The target is a four-helix bundle copper-binding protein from Cytophagales, possibly a single domain of it, and the binder is a nanobody.

Target sequence: MKTETENNVIQTLNKCITACETCLTMSIQEGLPASLRDSVNLQRDCIDICALTARFISRSSANMRRIIKECIEICRKCAEECYKQSQEHYQLCGDICQECYQTCEKYLQKETAINSKWL

Starting nanobody: QVQLQESGGGLVQPGGSLRLSCIASGRTSEDFEFGWFRQVPGKERTFVSGIFELTGYTYYVNSVKGRFTISRDRAKNTVYLQMNSLKPEDTAVYYCAAYDQSSNIEYWGQGTQVTVSS

Predicted starting complex, target first:
Amino acid sequence: MKTETENNVIQTLNKCITACETCLTMSIQEGLPASLRDSVNLQRDCIDICALTARFISRSSANMRRIIKECIEICRKCAEECYKQSQEHYQLCGDICQECYQTCEKYLQKETAINSKWL
Amino acid sequence: QVQLQESGGGLVQPGGSLRLSCIASGRTSEDFEFGWFRQVPGKERTFVSGIFELTGYTYYVNSVKGRFTISRDRAKNTVYLQMNSLKPEDTAVYYCAAYDQSSNIEYWGQGTQVTVSS
Repeated sequence: MKTETENNVIQTLNKCITACETCLTMSIQEGLPASLRDSVNLQRDCIDICALTARFISRSSANMRRIIKECIEICRKCAEECYKQSQEHYQLCGDICQECYQTCEKYLQKETAINSKWL
Repeated sequence: QVQLQESGGGLVQPGGSLRLSCIASGRTSEDFEFGWFRQVPGKERTFVSGIFELTGYTYYVNSVKGRFTISRDRAKNTVYLQMNSLKPEDTAVYYCAAYDQSSNIEYWGQGTQVTVSS
């Protein structure tokens, strides 16, 4: 049975996946100038890492904390790239990616403290 | 296999400061937790401070909060304990410790003496 905190993190990861997919779809409809190629690749990485992270959390993997740490880094970079674009769908995607990595940061800190030998 | 070596202990007057160092040699990982403990002769070793390698989160026993600061320098493979506003009751042998969360193995240093006296 997953805790309320675990379910919240998983919901946030799924929201981030959906936001990045929506943003990519809108970018394709607008055309993809060369200046957006790094942003598109980073959004794809963000989708993949969020999906992987949700699976690791769901099965309580012994490796989930390392995966969550990488997810935080990729989502942060993705948010930064999204904010460089003026279009509204990039700004909204950036907001969701930021919320996602902040939620993951809080969860990782809590999980690290729970596993402490001395705390 | 991890080996810990402490240094920086000594004699200091009340109100003074010392910085303890602990060099961690061998294979460590982000699953490690580093800490400081202290022991007064004839008594059990007690926790002072800890730091998580993965997150950098630090924590302290109440009696040292605001006076002691644990920190980590990954480039030098070193854990520090900055001890300020030292009191006679801080006199003890200070031990560096590491705990590998993935293997549940604890590692301990040899200790360094800190003496706070007029």

Residues are numbered sequentially along each chain, not by an antibody scheme. All structures here, and all gains or losses in binding, come from computation rather than experiment.

The nanobody sits against two helices and the target's C-terminal tail. Binder residues F37, F47, A97 and Y99 surround the tail's W118. Binder E33 hydrogen-bonds to target S116 and the backbone of K117, while binder E106 pairs with K117 and hydrogen-bonds to W118. In CDR2, F52, L54 and T55 lie across target R65, K69, L108, T112 and S116, and Y59 reaches target S116 and L119. In CDR1, E30 and D31 form salt bridges with target K69 and R66, respectively. This design is the first template, the best so far, on which each round's replacements are made.

Round 1 combines G35A, F52R and Y99R, for a large predicted loss. In the template, G35 grazes target W118, F52 rests against target T112 and S116, and Y99 lies along target K117 and W118. The variant cannot be placed reliably on the target. Exchanging aromatic rings for positive charges near an already basic surface is a plausible cause, though the replacements cannot be judged separately.

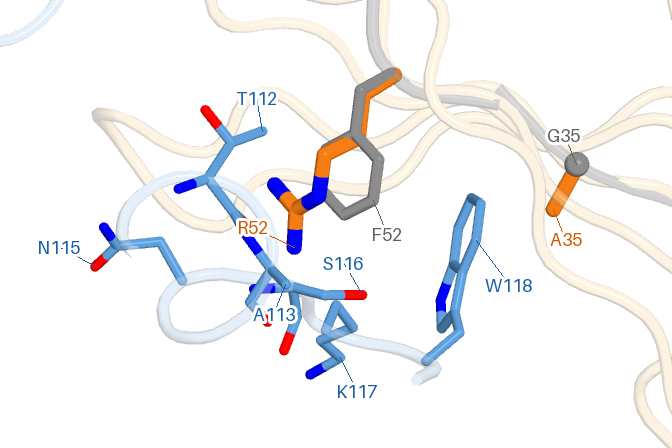
F52R and G35A near target T112, S116 and W118, with the variant laid onto the template's pose, old side chains in gray, new ones in orange and target residues in blue. In every panel, a dashed line is a polar contact in that particular model; only those that persist from model to model count as bonds in the text.

Round 2 tries F52V, T55R and Y99N, and predicted binding falls steeply, with no dependable binding position. Valine and asparagine offer less surface than the rings they replace. Arginine puts a long, charged chain where T55 meets target L108 and T112. Any of these could be responsible.

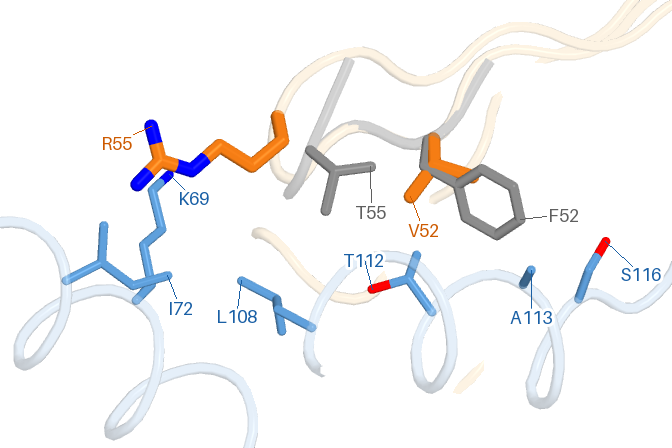
T55R and F52V, overlaid on the template's pose, near target L108, T112 and S116.

In round 3, Y59W, A97I and Y99R bring a large predicted loss. Tryptophan lacks the hydroxyl that Y59 can offer target S116, isoleucine adds bulk where A97 already touches target W118, and arginine removes a ring from beside that same tryptophan. Crowding around the tail may contribute, but the modelled complex is too uncertain to show it.

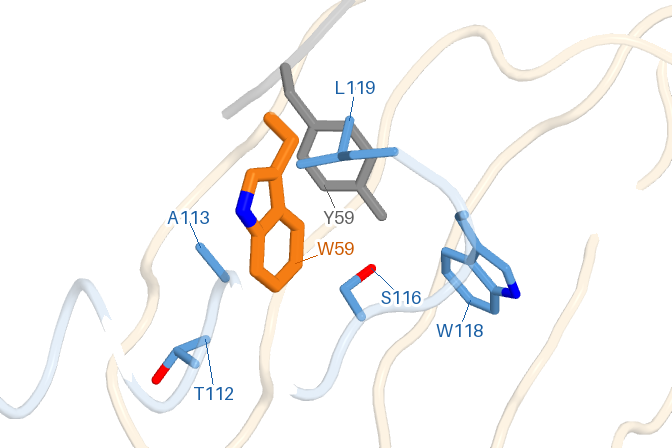
Y59W beside target S116, W118 and L119.

D31G, E33T and Y59Q make up round 4, which ends in a heavy predicted loss. Glycine cannot keep the salt bridge to target R66, and threonine is probably too short for the hydrogen bonds E33 makes to target S116 and K117. Glutamine takes away the ring next to target L119. No convincing arrangement emerges, perhaps because several polar anchors go at once.

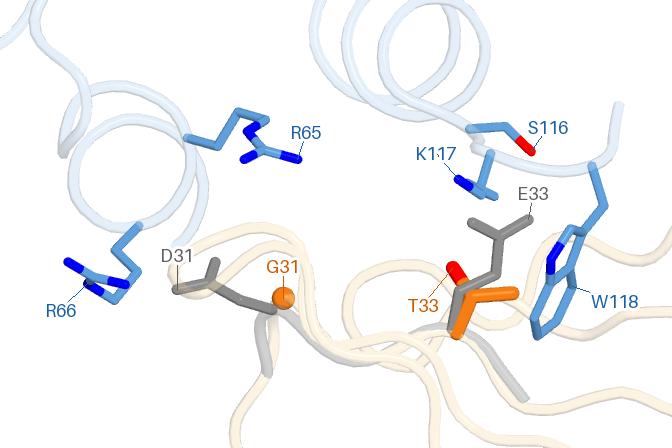
E33T and D31G, superimposed on the template's pose, with target R66, S116 and K117.

Round 5 introduces T55L, Y59H and E106D. The predicted loss is large, and the nanobody's placement is unresolved. Leucine needs more room than threonine against target L108 and T112, while histidine and aspartate both shorten the reach toward the tail. Even with its charge preserved, D106 may fall short of target K117 and W118.

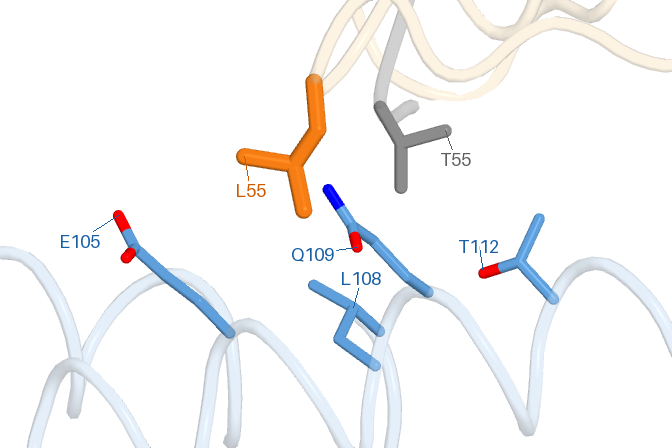
T55L next to target L108, Q109 and T112.

Round 6 makes the single replacement L54I and yields a predicted gain. Leucine lies against target R65 and K69, whereas isoleucine touches R65, L108 and T112. It has the same size but branches closer to the backbone, a shape that seems to suit the space between the helices.

Nearby contacts shift too. Binder F52 picks up target L119, and binder Q101 moves its backbone-directed hydrogen bond from target N115 to T112. The gain comes despite D31 losing its salt bridge to target R66. I54 is carried into the new template.

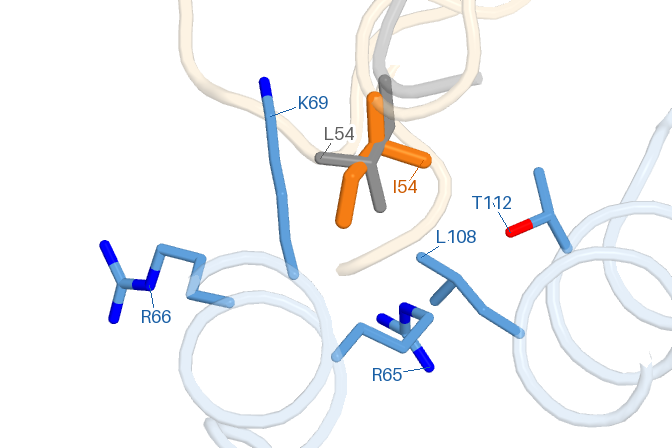
L54I among target R65, K69, L108 and T112.

With Y59R, A98V and Y99W, round 7 gives a large predicted loss. R59 hydrogen-bonds to target S116 and keeps L119, but gives up the contact with W118 that Y59 makes in the current template. V98, like the alanine, hardly reaches target W118. W99 extends the tyrosine's footprint to target N115 and S116, and binder Y57 and N104 find new contacts as well.

Meanwhile, E30 loses its salt bridge to target K69, and E33 loses its close fit against target S116 and its hydrogen bond to the K117 backbone. The added contacts apparently fail to make up for the displaced ones.

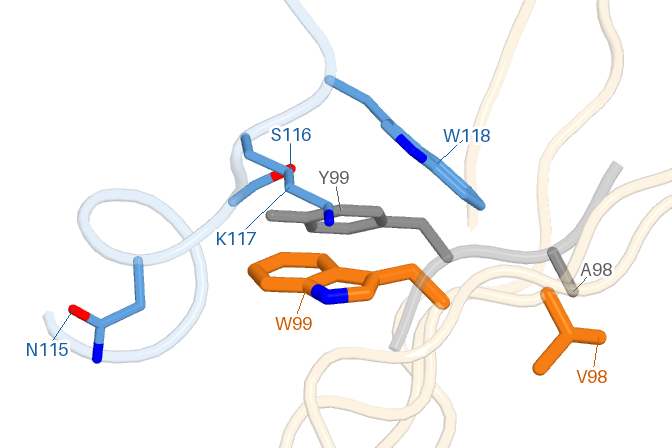
Y99W and A98V by target N115, S116, K117 and W118.

Round 8 brings together F52L, T55V and Q101M, and the result is a predicted gain. L52 keeps target T112 and S116 while letting go of A113 and L119. V55 has threonine's shape with a methyl in place of the hydroxyl, and extends from target L108 to Q109 and T112. M101 trades a hydrogen bond to the target T112 backbone for nonpolar contact with R65 and T112, still touching N115.

Binder E30, D31 and I54 also settle against target K69, R65 and R66, respectively. Aliphatic side chains appear to suit this face, where even arginine and lysine offer hydrocarbon stems. All three replacements join the template and share the credit.

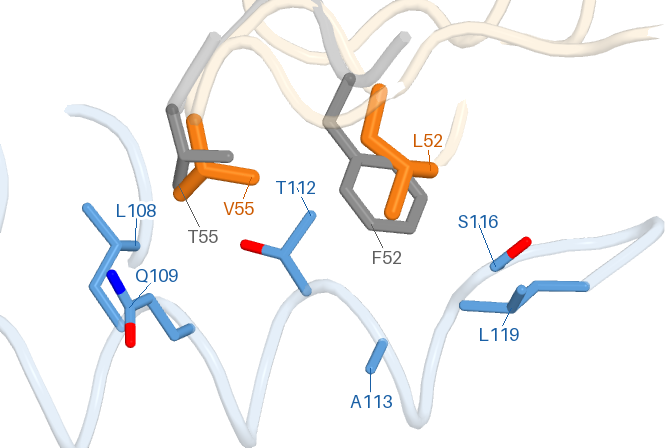
F52L and T55V facing target L108, Q109, T112 and S116.

Round 9 tests F34K, G56S and S102V, with a gain in predicted binding. Position 34 only brushes target W118 before and after, and position 56 has no lasting target contact in either form. S102 is at the fringe of target A62 and R65, while valine sits directly against A62. Binder M101 loses touch with target N115.

The new nonpolar contact is the most visible explanation, but the other replacements might act through loop shape. All three are carried forward.

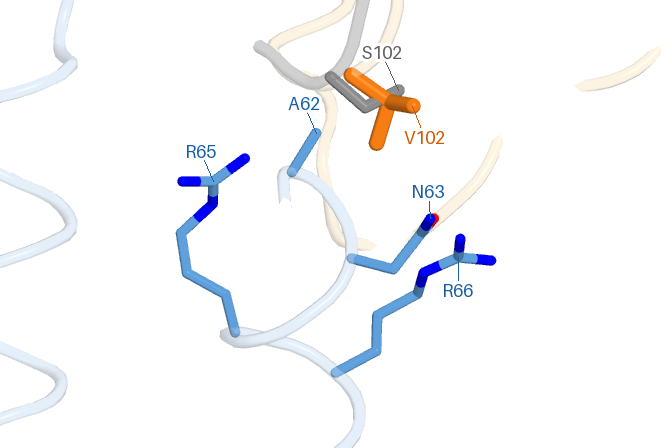
S102V near target A62 and R65.

E33W stands alone in round 10 and causes a large predicted loss, leaving no trustworthy model of the complex. The glutamate fits against target S116 and W118 and hydrogen-bonds to S116 and the K117 backbone. Tryptophan is much bulkier and cannot accept those bonds, so this position probably needs a polar group with the right reach.

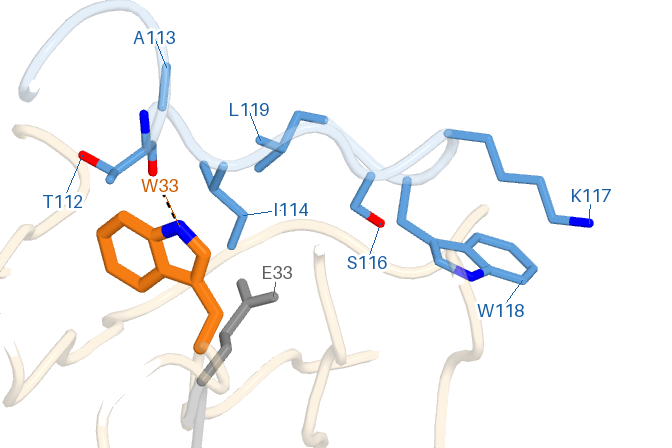
E33W beside target S116, K117 and W118.

Round 11 applies D31Q, Y57N and A97G, and predicted binding drops sharply. In this template, D31 forms salt bridges with target R65 and R66, which neutral glutamine cannot do. Asparagine removes the ring touching target L119, and glycine removes the methyl touching target W118. The variant's position is uncertain, and each replacement is a reasonable suspect.

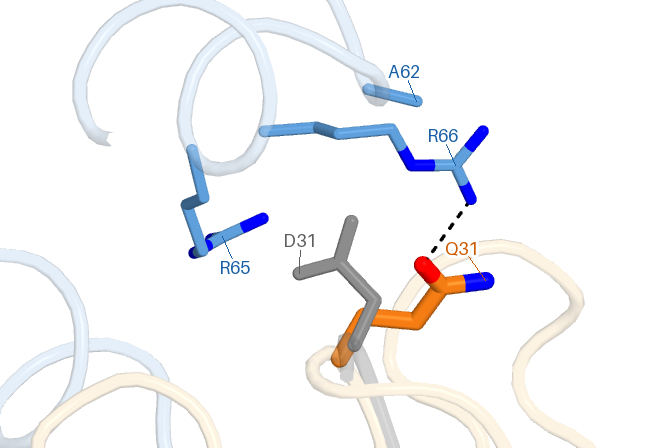
D31Q near target A62, R65 and R66.

For E30T, V55P and Y59H in round 12, the outcome is a large predicted loss with no well-defined complex. Threonine gives up the charge that pairs with target K69. Proline may bend CDR2 away from target L108, Q109 and T112, and histidine offers a smaller, more polar ring to target W118 and L119.

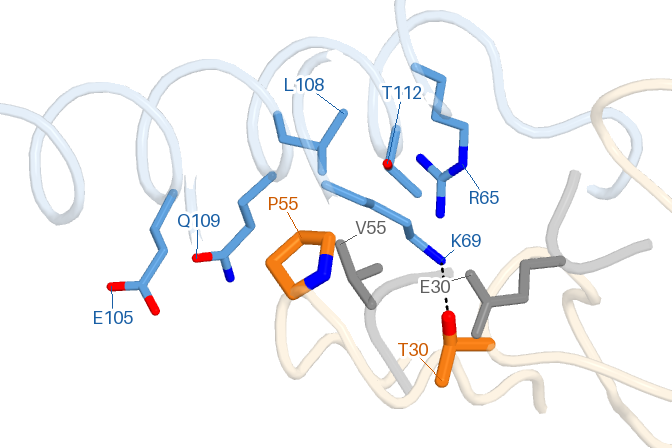
V55P and E30T with target K69, L108, Q109 and T112.

Round 13 uses L52P, V55Y and V102S, at a large cost in predicted binding. Proline constrains the backbone where leucine meets target T112, and tyrosine may overfill the space valine occupies on the same helix. Serine returns at the position facing target A62. The variant finds no reliable fit, and with the CDR2 replacements present, this says little about valine's own worth at 102.

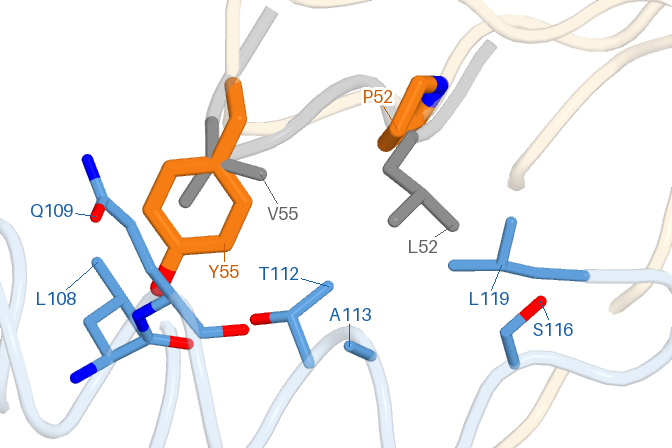
V55Y and L52P, set onto the template's pose, by target L108, Q109 and T112.

A large predicted loss follows D31Q, I54Q and V102Y in round 14. By now I54 touches target R65, R66, K69 and T112, and its backbone hydrogen-bonds to K69. Glutamine makes that central position polar, while D31Q removes the charge facing the target's arginines and V102Y puts a large ring beside target A62. The modelled placement is too doubtful to show which matters most.

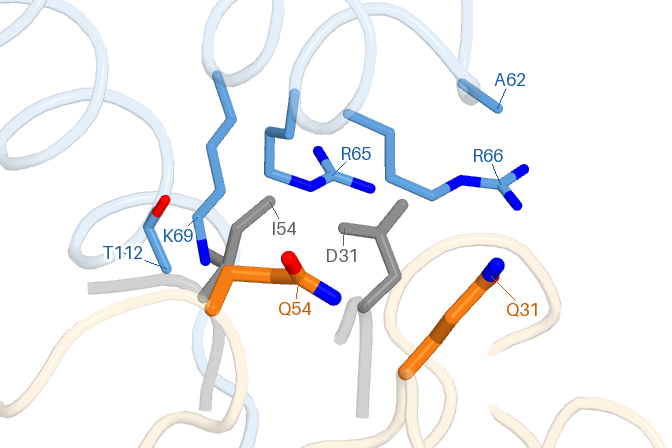
I54Q and D31Q, overlaid on the template's pose, near target R65, R66 and K69.

Round 15 makes L52F, V55T and M101Q, restoring the starting residues at these positions, and the predicted loss is large. F52 spreads beyond target T112 to A113, S116 and L119, but T55 retreats to L108 alone. Q101 hydrogen-bonds to the backbone of target T112 and N115, giving up methionine's contact with R65 and the backbone hydrogen bond to that arginine.

Elsewhere, binder D31, Y57 and Y59 lose their close fit with target R65, L119 and W118, respectively. This supports round 8: the aliphatic trio seems to seat the whole nanobody better, even though phenylalanine itself touches more of the target.

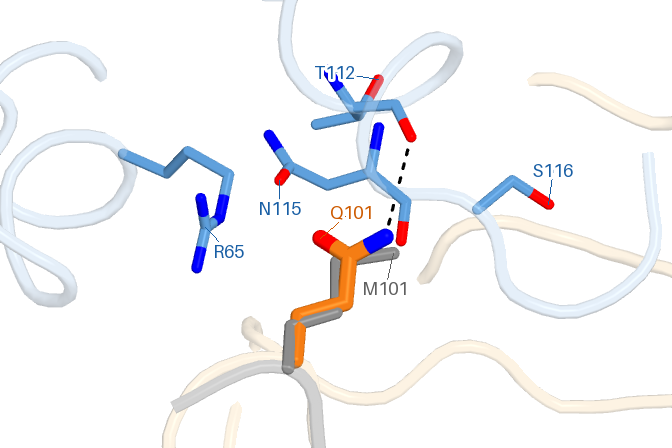
M101Q among target R65, T112 and N115.

Round 16 changes only one residue, L52Y, and produces a large predicted loss. Leucine rests on target T112, while the tyrosine variant has no credible placement. Designs with phenylalanine here do settle on the target, so the ring alone is an incomplete explanation. The added hydroxyl may be too long for the space or may be buried without a partner.

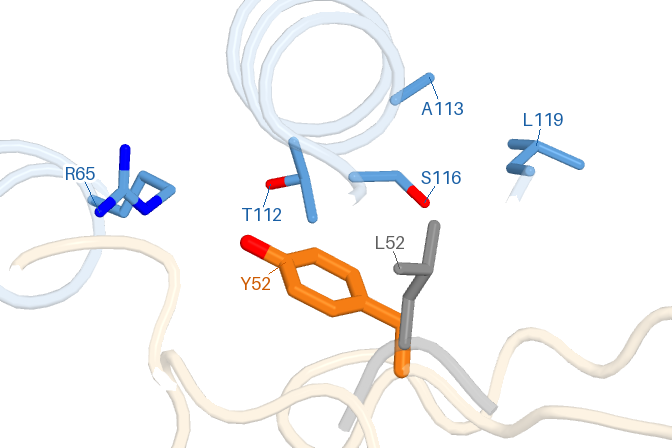
L52Y, superimposed on the template's pose, near target T112, A113 and S116.

In round 17, G35S, Y99H and V102P lead to a steep predicted loss and an undetermined binding position. Serine adds a side chain at the edge of target W118, histidine shrinks the ring against target K117 and W118, and proline may reshape CDR3 near target A62. Their separate effects are unknown.

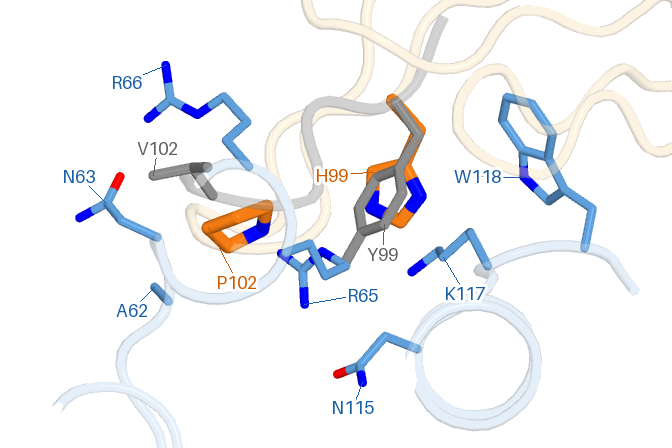
Y99H and V102P, laid onto the template's pose, with target A62, K117 and W118.

Round 18 tries A98G by itself, and the predicted loss is large, with the complex poorly defined. A98 scarcely touches target W118, so direct contacts do not explain the result. Glycine may loosen the base of CDR3, where the neighbouring A97 and Y99 both meet that tryptophan.

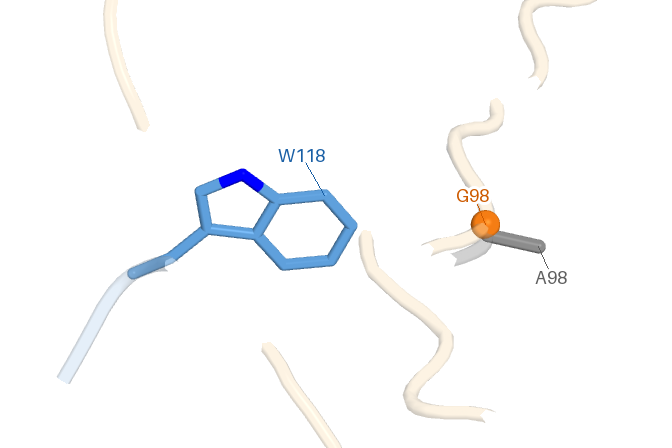
A98G near target W118.

The best design overall is the template from round 9, which carries F34K, F52L, L54I, T55V, G56S, Q101M and S102V. It shows a large predicted gain over the start, and its modelled interface is moderately confident.

Final nanobody: QVQLQESGGGLVQPGGSLRLSCIASGRTSEDFEKGWFRQVPGKERTFVSGILEIVSYTYYVNSVKGRFTISRDRAKNTVYLQMNSLKPEDTAVYYCAAYDMVSNIEYWGQGTQVTVSS

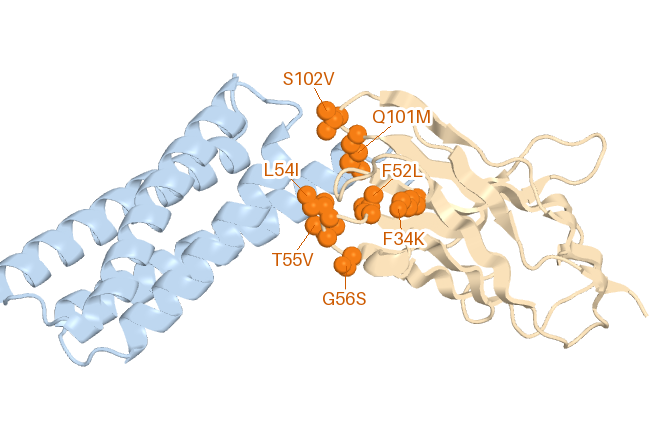
The whole final complex, with the target in pale blue, the binder in pale orange and side chains that differ from the start as orange spheres.

For this target, the predictions favor a binder that cradles the tail and lays aliphatic side chains across the adjoining helices. Around target W118 and L119, they favor keeping aromatic F37, F47, Y57, Y59 and Y99, with small alanines at 97 and 98. Acidic residues supply the polar anchors: E33 for target S116 and the K117 backbone, E106 for target K117, and E30 and D31 for target K69, R65 and R66.

On the helices, the preferred binder residues are L52, the branched I54 and V55, and flexible M101, together covering target T112, its neighbours and the stems of the basic residues. V102 adds contact with target A62. Of the retained replacements, only L54I is tested alone.

The clearest things to avoid are tryptophan at 33, tyrosine at 52 and glycine at 98, each enough for a large predicted loss. Combined replacements also argue, less directly, against removing acidic anchors, adding arginines, putting proline in the contact loops or exchanging the tyrosines at 59 and 99. The predictions favor side chains whose shape preserves the surrounding contacts over those that simply touch more of the target.